Interviewer: The target is a transglycosylase SLT domain-containing protein from Gammaproteobacteria.

Target sequence: MKKLLLTIALISTNASAFCFEEAGRVFDVNPKLLKAIAFTESSMNPSAFNDKNRNGTADYGLMQINSTWFERLEAKGISRDVVINDPCTNVFVGAWILAQNFETSGETWLSVGAYNAGYSNRTEKARQKYIGIVQTNLARLNE

Starting nanobody sequence: EVQLVESGGGVVQPGGSLRLSCVASRIFFLIPLMAWYRQTPGNQRDWLATITIVGTTTYADSVKGRFTVSRDNAKNTVYLQMNSLRPEDTALYYCRDGLKDYWGQGTLVTVSS

Computed backbone of the complex, before any changes:
Amino acid sequence: MKKLLLTIALISTNASAFCFEEAGRVFDVNPKLLKAIAFTESSMNPSAFNDKNRNGTADYGLMQINSTWFERLEAKGISRDVVINDPCTNVFVGAWILAQNFETSGETWLSVGAYNAGYSNRTEKARQKYIGIVQTNLARLNE
Amino acid sequence: EVQLVESGGGVVQPGGSLRLSCVASRIFFLIPLMAWYRQTPGNQRDWLATITIVGTTTYADSVKGRFTVSRDNAKNTVYLQMNSLRPEDTALYYCRDGLKDYWGQGTLVTVSS
């Protein structure tokens, strides 16, 4: 039992504990795409943290939720502590952001790239690089 | 059309208890992040508690220790157990799907001696 917990094999059932399938159903997003984004953003590490953004913001968790979302989320009754510390909530919030991009620019790779790099012409190279990484991770999940 | 439906409101004496329920009507009703709010006349809705689909809970300081949010996934229902009720708890109580922004119509709780 203890060695099984150390092998991460029990953590592989954490796809449902991380709620990718549930978030995909709620927001009409392919759950494999959500997993591919989580691999791209955090290497599937629920404790991932990035404080190196030039604008002074930070990114948290599986889906690398940016701290600029916290005020809006708190207005919805969703505390920053839950977004940071509950991997399932982190995934639901990421899916919600992606779904908003889909509403803005369709179910397109532009919308996926905008998750990381936004829609600015100035970020086009970063957006295309991000799209390529997500596509690679998605292809591996489909194997 | 999606509607959230609260129930369980009523009149209770100070120190009493009530259990509120929230359920989505007529459709597939996975509610990942359910929040409870209350509103008194002339005021904004106040956040009280949130529960995630995995049961993680957070509470406003004003109700911590007296109110408990829970969920029954088999019934797709979220509950607010309110204990040690006070006259200042008198309000219209709402549930909200936080991410999709669906609101219920509210259930009235009156605490009076």

Designer: All structures and binding effects discussed here come from computation, with no experimental measurement.

Interviewer: Numbering each chain sequentially, what does the nanobody substitution p.Pro32Leu do?

Designer: Pro32, in CDR1, rests against the target's Val26 and Phe92. With leucine, predicted affinity is far lower than for the starting design, our reference, and the complex cannot be modelled reliably. Both residues are hydrophobic, so proline's compact shape or its restraint on the loop probably matters.

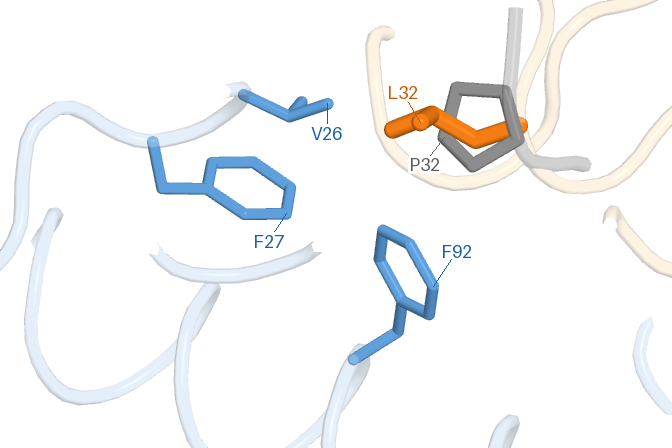
p.Pro32Leu beside the target's Val26, Phe27 and Phe92, with the old side chain gray, the new one orange and target residues blue. Throughout, dashed lines are the polar contacts of just the one model drawn; a bond that most other predictions lack is treated as absent in the text.

Interviewer: What about p.Ala35Ile, also in CDR1?

Designer: Ala35 only grazes the target's Lys76. The variant underperforms badly in silico and has no dependable binding mode. A residue with little contact can still sit in a tight space, and branched isoleucine may not fit.

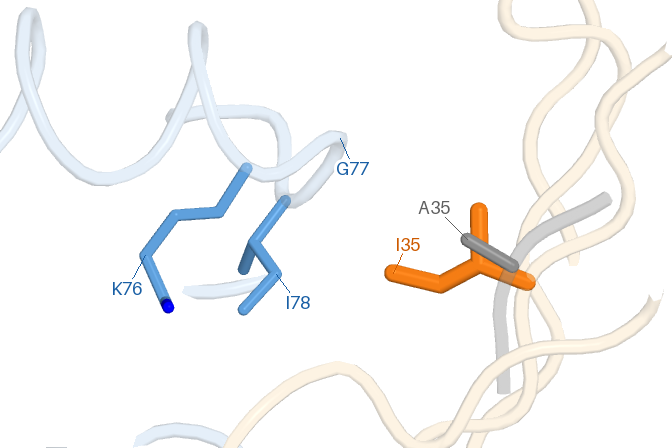
p.Ala35Ile with the target's Lys76, Gly77 and Ile78.

Interviewer: And p.Thr52Leu in CDR2?

Designer: Thr52 forms a hydrogen bond with the target's Asp86. Predicted affinity is much lower with leucine, and the nanobody's placement becomes uncertain. Leucine has no hydroxyl to offer the carboxylate and is bulkier, either of which could be responsible.

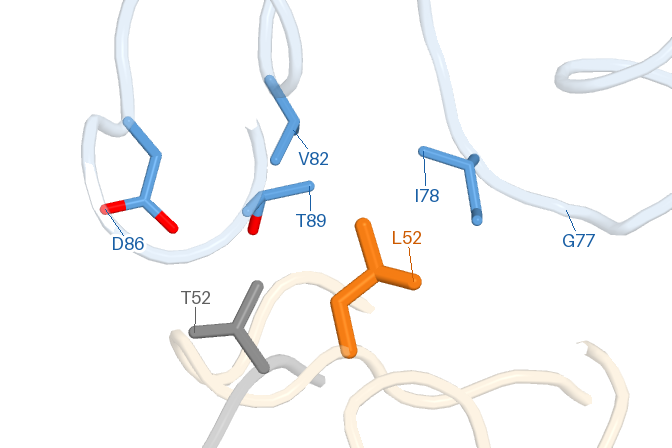
p.Thr52Leu with the target's Gly77, Ile78, Val82, Asp86 and Thr89.

Interviewer: How does p.Leu30Ile compare?

Designer: Leu30, in CDR1, lies against the target's Glu22. The variant is about level with the reference in silico, so leucine stays. Isoleucine only brushes the target's Arg25 and Val26, which suggests that the exact shape of this side chain matters little.

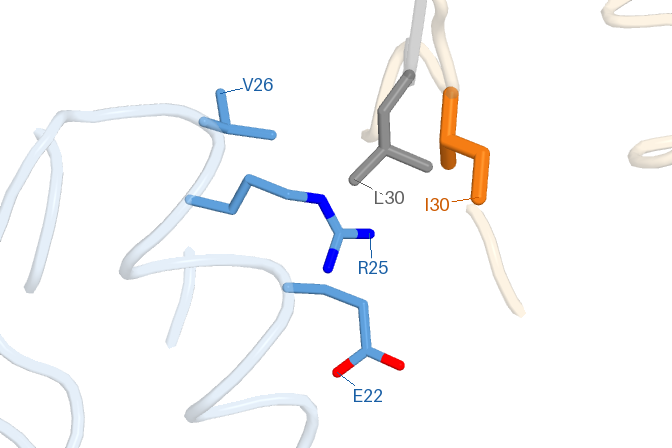
p.Leu30Ile with the target's Glu22, Arg25 and Val26.

Interviewer: What happens with p.Arg96Lys in CDR3?

Designer: Arg96 hydrogen-bonds to the backbone of the target's Ala75 and leans on Lys76, despite their shared positive charge. Predicted affinity is lower with lysine, which loses the hydrogen bond and hardly reaches Lys76. Arginine's longer reach and broad guanidinium group seem to supply contacts that charge alone cannot.

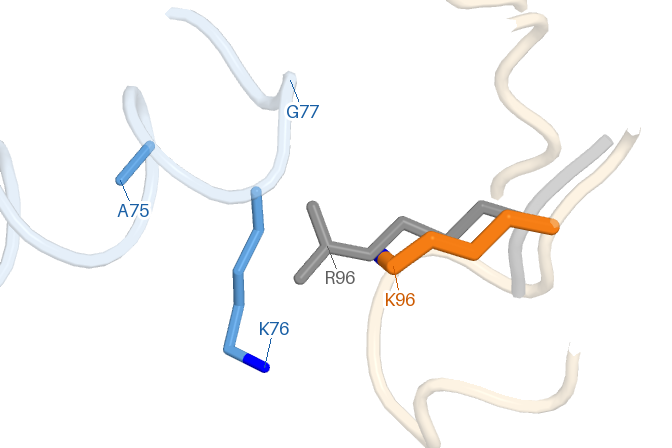
p.Arg96Lys with the target's Ala75, Lys76 and Gly77.

Interviewer: Back at position 35, what does p.Ala35Tyr give?

Designer: It replaces the alanine lightly touching the target's Lys76 with an aromatic residue. This underperforms by a wide margin in silico, leaving no trustworthy arrangement of the complex. As with isoleucine, lack of room is a plausible cause.

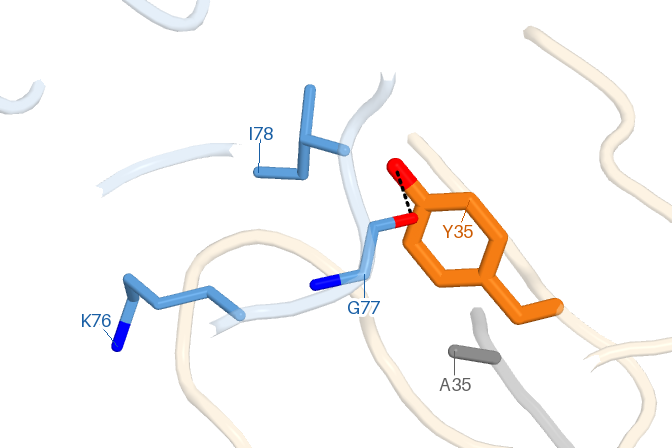
p.Ala35Tyr with the target's Lys76, Gly77 and Ile78.

Interviewer: And p.Asp101Asn?

Designer: Asp101, in CDR3, makes a salt bridge with the target's Lys76. Asparagine gives lower predicted affinity and no reliable docking. It is nearly the same size but neutral, so the negative charge is probably what counts, perhaps also by easing the repulsion between Lys76 and the nanobody's Arg96.

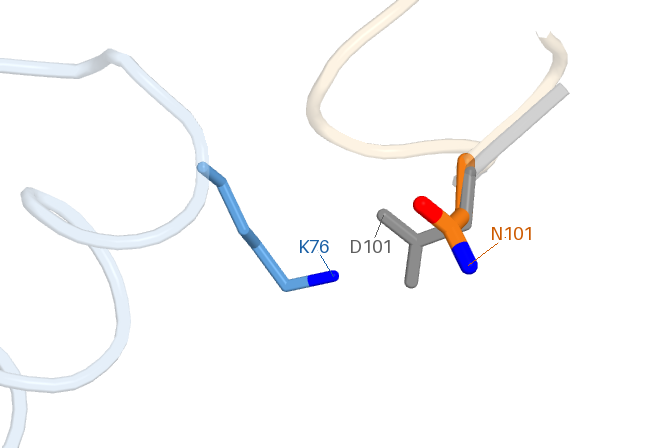
p.Asp101Asn with the target's Lys76.

Interviewer: What comes of p.Phe28Gln?

Designer: Phe28, in CDR1, has only a glancing contact with the target's Arg25. The variant outperforms the reference in silico and takes its place. Gln28 makes no lasting target contact, but the neighbouring Phe29 now meets the target's Val26. The loop may settle differently without the ring at 28, though the effect looks indirect.

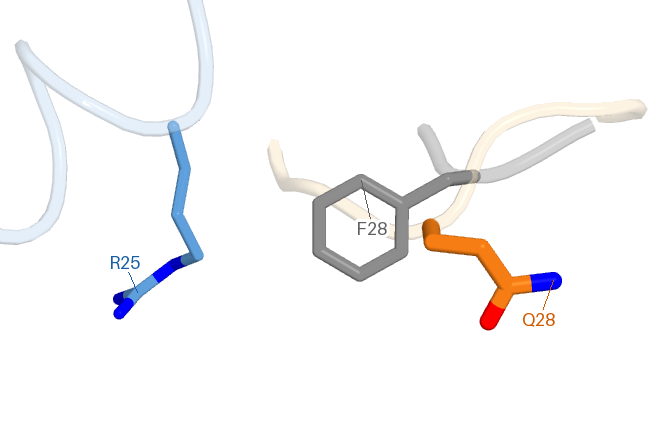
p.Phe28Gln with the target's Arg25.

Interviewer: With Gln28 in place, what does p.Ile53Tyr do?

Designer: Ile53, in CDR2, sits against the target's Phe92. Predicted affinity is higher with tyrosine, and this becomes the reference. Tyr53 keeps Phe92 and also reaches the target's Cys19, Glu22 and Cys88, while the nanobody's Leu30 gains contact with Glu22, Val26 and Phe92.

The nanobody's Phe29 loses its contact with Val26, and its framework Tyr37 loses a hydrogen bond to the target's Lys76 backbone. The broad ring probably more than compensates by covering a largely nonpolar surface that isoleucine cannot span.

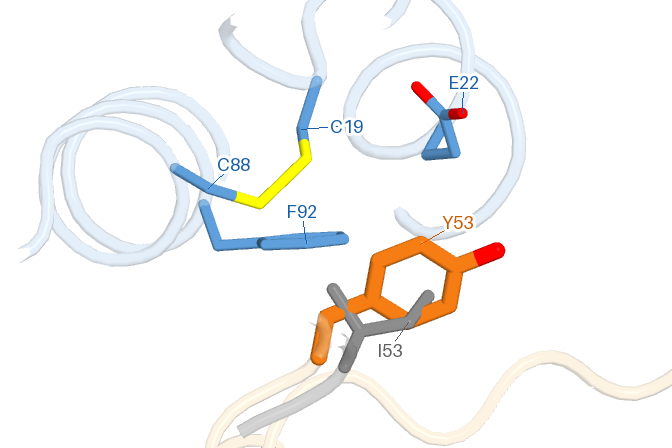
p.Ile53Tyr with the target's Cys19, Glu22, Cys88 and Phe92.

Interviewer: How does p.Leu30Val fare on that background?

Designer: Leu30 now contacts the target's Glu22, Val26 and Phe92. Predicted affinity is essentially unchanged, and the reference stands. The shorter valine keeps Val26 and Phe92 but loses Glu22, and the nanobody's Tyr37 gives up its hydrogen bond to the target's Gly77 backbone. Neither lost contact appears essential.

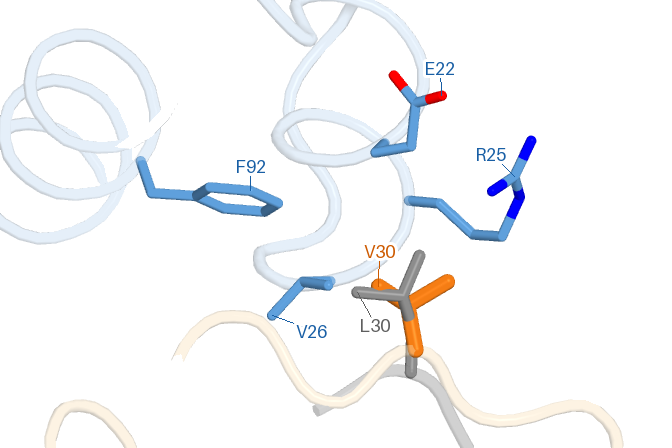
p.Leu30Val with the target's Glu22, Arg25, Val26 and Phe92.

Interviewer: What about p.Thr52Ser + p.Thr56Val + p.Gly98Ser?

Designer: In CDR2, Thr52 and Thr56 both hydrogen-bond to the target's Asp86, and Thr52 also nestles against it and Val82. Gly98, in CDR3, just skims the target's Lys76 and Ile78. The combination outperforms the reference in silico, and all three substitutions carry forward.

Ser52 keeps the hydrogen bond with less surrounding contact, and Val56 rests on Asp86 without bonding to it. Ser98 gains a hydrogen bond to the Lys76 backbone and fits against Lys76 and Ile78, while the nanobody's Tyr37 loses its bond to the target's Gly77. Serine may fill a small gap left by glycine, but no substitution can be credited separately.

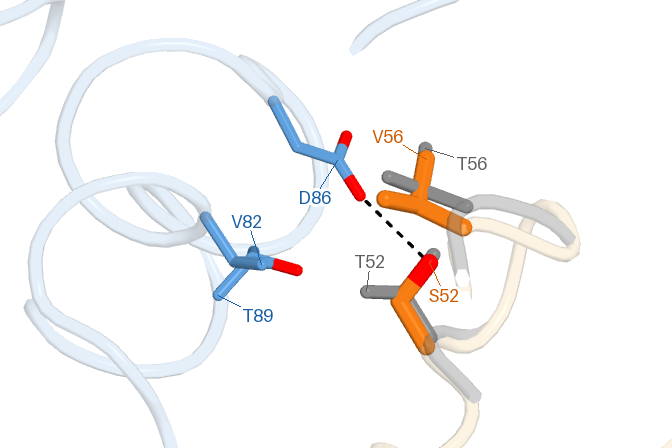
p.Thr52Ser and p.Thr56Val with the target's Val82, Asp86 and Thr89.

Interviewer: And p.Leu30Val on this new reference?

Designer: Leu30 still lies against the target's Glu22, Val26 and Phe92. Again there is no real difference in predicted affinity, and leucine is retained. This time valine makes only faint contact with Glu22, Arg25 and Val26, further suggesting that a close fit here contributes little.

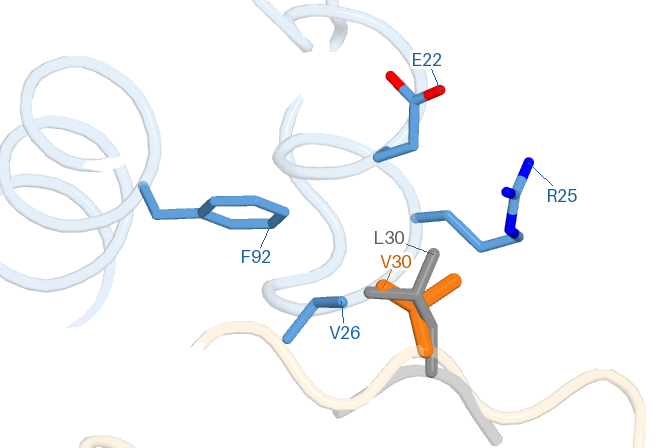
p.Leu30Val with the target's Glu22, Arg25, Val26 and Phe92.

Interviewer: What is the effect of p.Ser98Phe?

Designer: Ser98 bonds to the backbone of the target's Lys76 and is tucked against Lys76 and Ile78. Phenylalanine underperforms severely in silico, with no credible bound arrangement. It removes the hydroxyl, but glycine is tolerated without one, so the ring's bulk is the likelier problem.

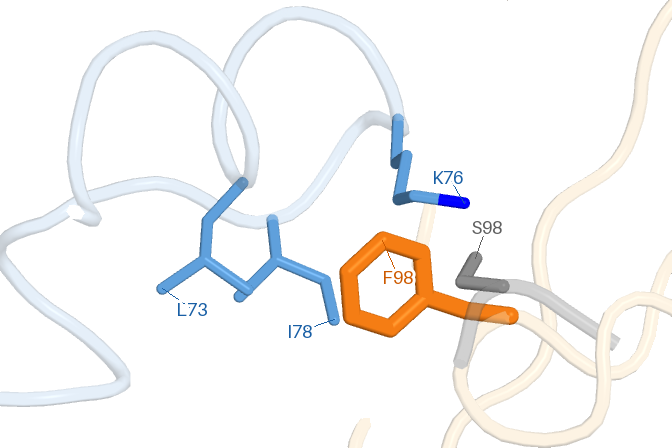
p.Ser98Phe with the target's Leu73, Lys76 and Ile78.

Interviewer: How about p.Ser52Thr + p.Ser98Tyr + p.Lys100Leu?

Designer: Ser52 bonds to the target's Asp86, and Ser98 to the Lys76 backbone. Lys100, in CDR3, hydrogen-bonds to the backbone of the target's Val26 and lies along Val26 and Phe27. Predicted affinity is far lower, and the binding mode is unresolved. Tyr98 is my main suspect, since phenylalanine there is enough to do similar damage and Thr52 is tolerated in earlier references. This variant cannot separate the three effects, though.

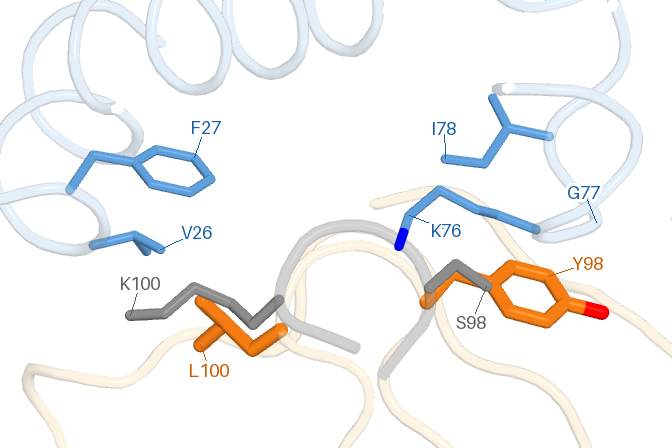
p.Ser98Tyr and p.Lys100Leu with the target's Val26, Phe27, Lys76, Gly77 and Ile78.

Interviewer: What does p.Gln28Ser change?

Designer: Gln28 is at most in marginal contact with the target's Arg25 in this reference. The two designs perform alike in silico, so glutamine remains. Serine is equally peripheral, which suggests that the earlier gain owes more to removing phenylalanine than to anything specific about glutamine.

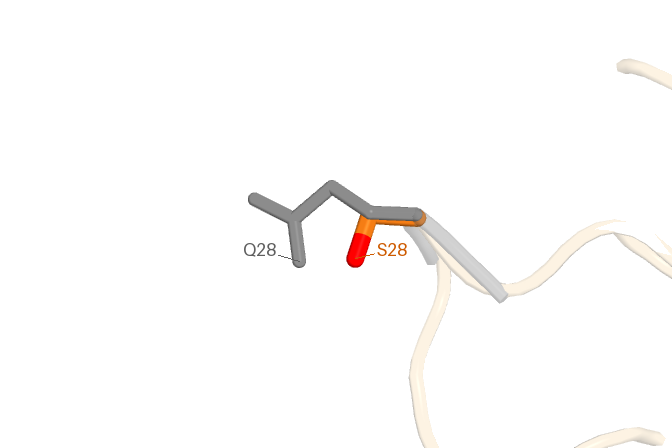
p.Gln28Ser, with no target residue close enough to be drawn.

Interviewer: And p.Lys100Ser by itself?

Designer: Lys100 has its hydrogen bond to the target's Val26 backbone and its contacts with Val26 and Phe27. Predicted affinity holds about steady, and the reference keeps lysine. Serine loses the bond and only grazes Phe27, while the nanobody's Pro32 gains contact with that ring. Either this compensates, or lysine contributes less than its contacts imply.

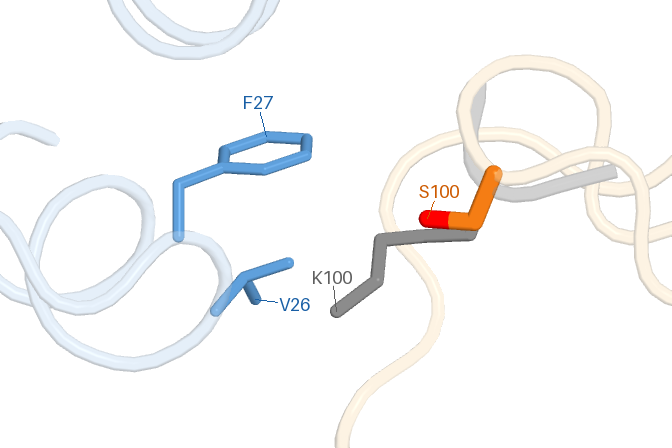
p.Lys100Ser with the target's Val26 and Phe27.

Interviewer: What happens with p.Thr57Ala?

Designer: Thr57, in CDR2, has no consistent contact with the target. The variant matches the reference closely in silico and is not adopted. Alanine makes no steady contact either, as expected for a position outside the interface.

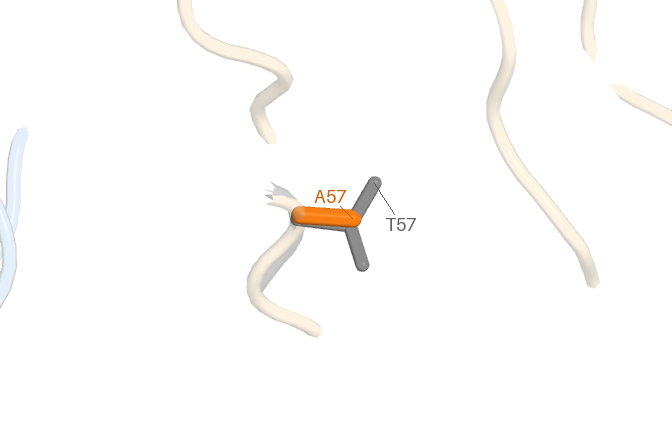
p.Thr57Ala, with no target residue close enough to be drawn.

Interviewer: And p.Ala35Asp?

Designer: Ala35 sits just within reach of the target's Lys76. With aspartate, predicted affinity is much lower, and no placement on the target is convincing. An opposite charge near lysine might look attractive, but branched, aromatic and acidic replacements all fare poorly here. Tight space would explain them all, and burying a charge could add to aspartate's cost.

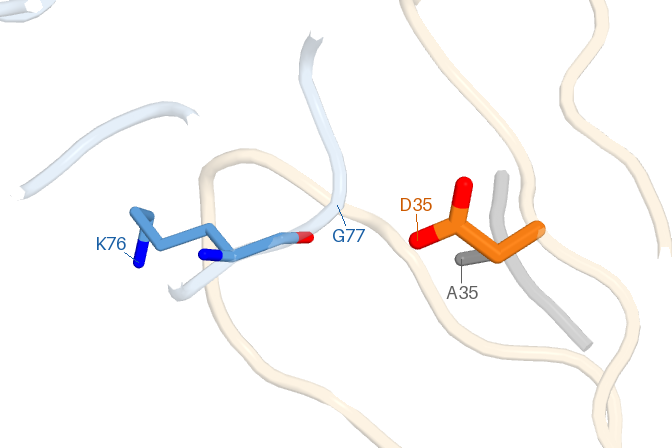
p.Ala35Asp with the target's Lys76 and Gly77.

Interviewer: Which design comes out best overall?

Designer: The one carrying p.Phe28Gln + p.Thr52Ser + p.Ile53Tyr + p.Thr56Val + p.Gly98Ser. Its predicted affinity is far higher than the starting design's, and its interface is modelled with confidence.

Final nanobody sequence: EVQLVESGGGVVQPGGSLRLSCVASRIQFLIPLMAWYRQTPGNQRDWLATISYVGVTTYADSVKGRFTVSRDNAKNTVYLQMNSLRPEDTALYYCRDSLKDYWGQGTLVTVSS

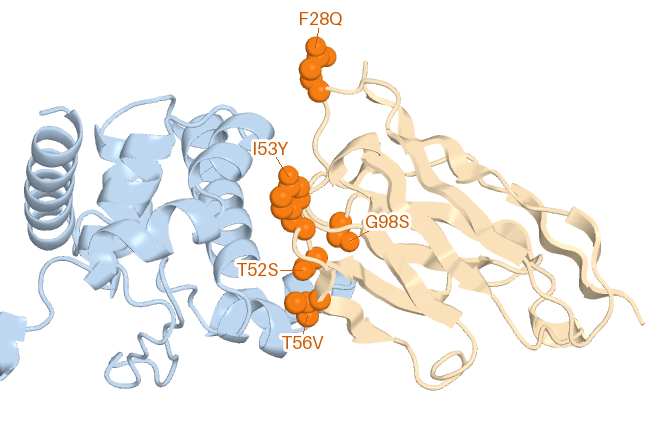
The whole final complex, with the target pale blue, the nanobody pale orange and the side chains that differ from the start as orange spheres.

Interviewer: So what does this target want from a binder?

Designer: The predictions favor nonpolar coverage of the target's helical surface around Val26, Phe27, Phe92 and Trp96. The nanobody supplies compact Pro32, and a tyrosine at 53 that extends from Phe92 to Cys19, Glu22 and Cys88. Its Leu99 contacts Phe27, Ile78, Phe92 and Trp96, and its Leu33 meets Ile78 and Thr89. Trp47 and Thr50 cover the target's Gly77, and Val54 touches Cys88, although none of these five nanobody residues is tested by substitution.

Around the target's Ala75 and Lys76, the predictions favor specific polar partners: arginine at nanobody position 96, a negative charge at 101, and a small residue at 98, where serine can bond to the backbone. The target's Asp86 is suited by a small hydroxyl-bearing residue at 52, alongside which valine is accepted at 56.

Nanobody positions 30, 57 and 100 tolerate the single substitutions tried, and 28 does better in silico with a polar residue than with phenylalanine. The predictions argue against leucine at 32 or 52, lysine at 96, a neutral amide at 101, aromatic bulk at 98, and growing beyond alanine at 35.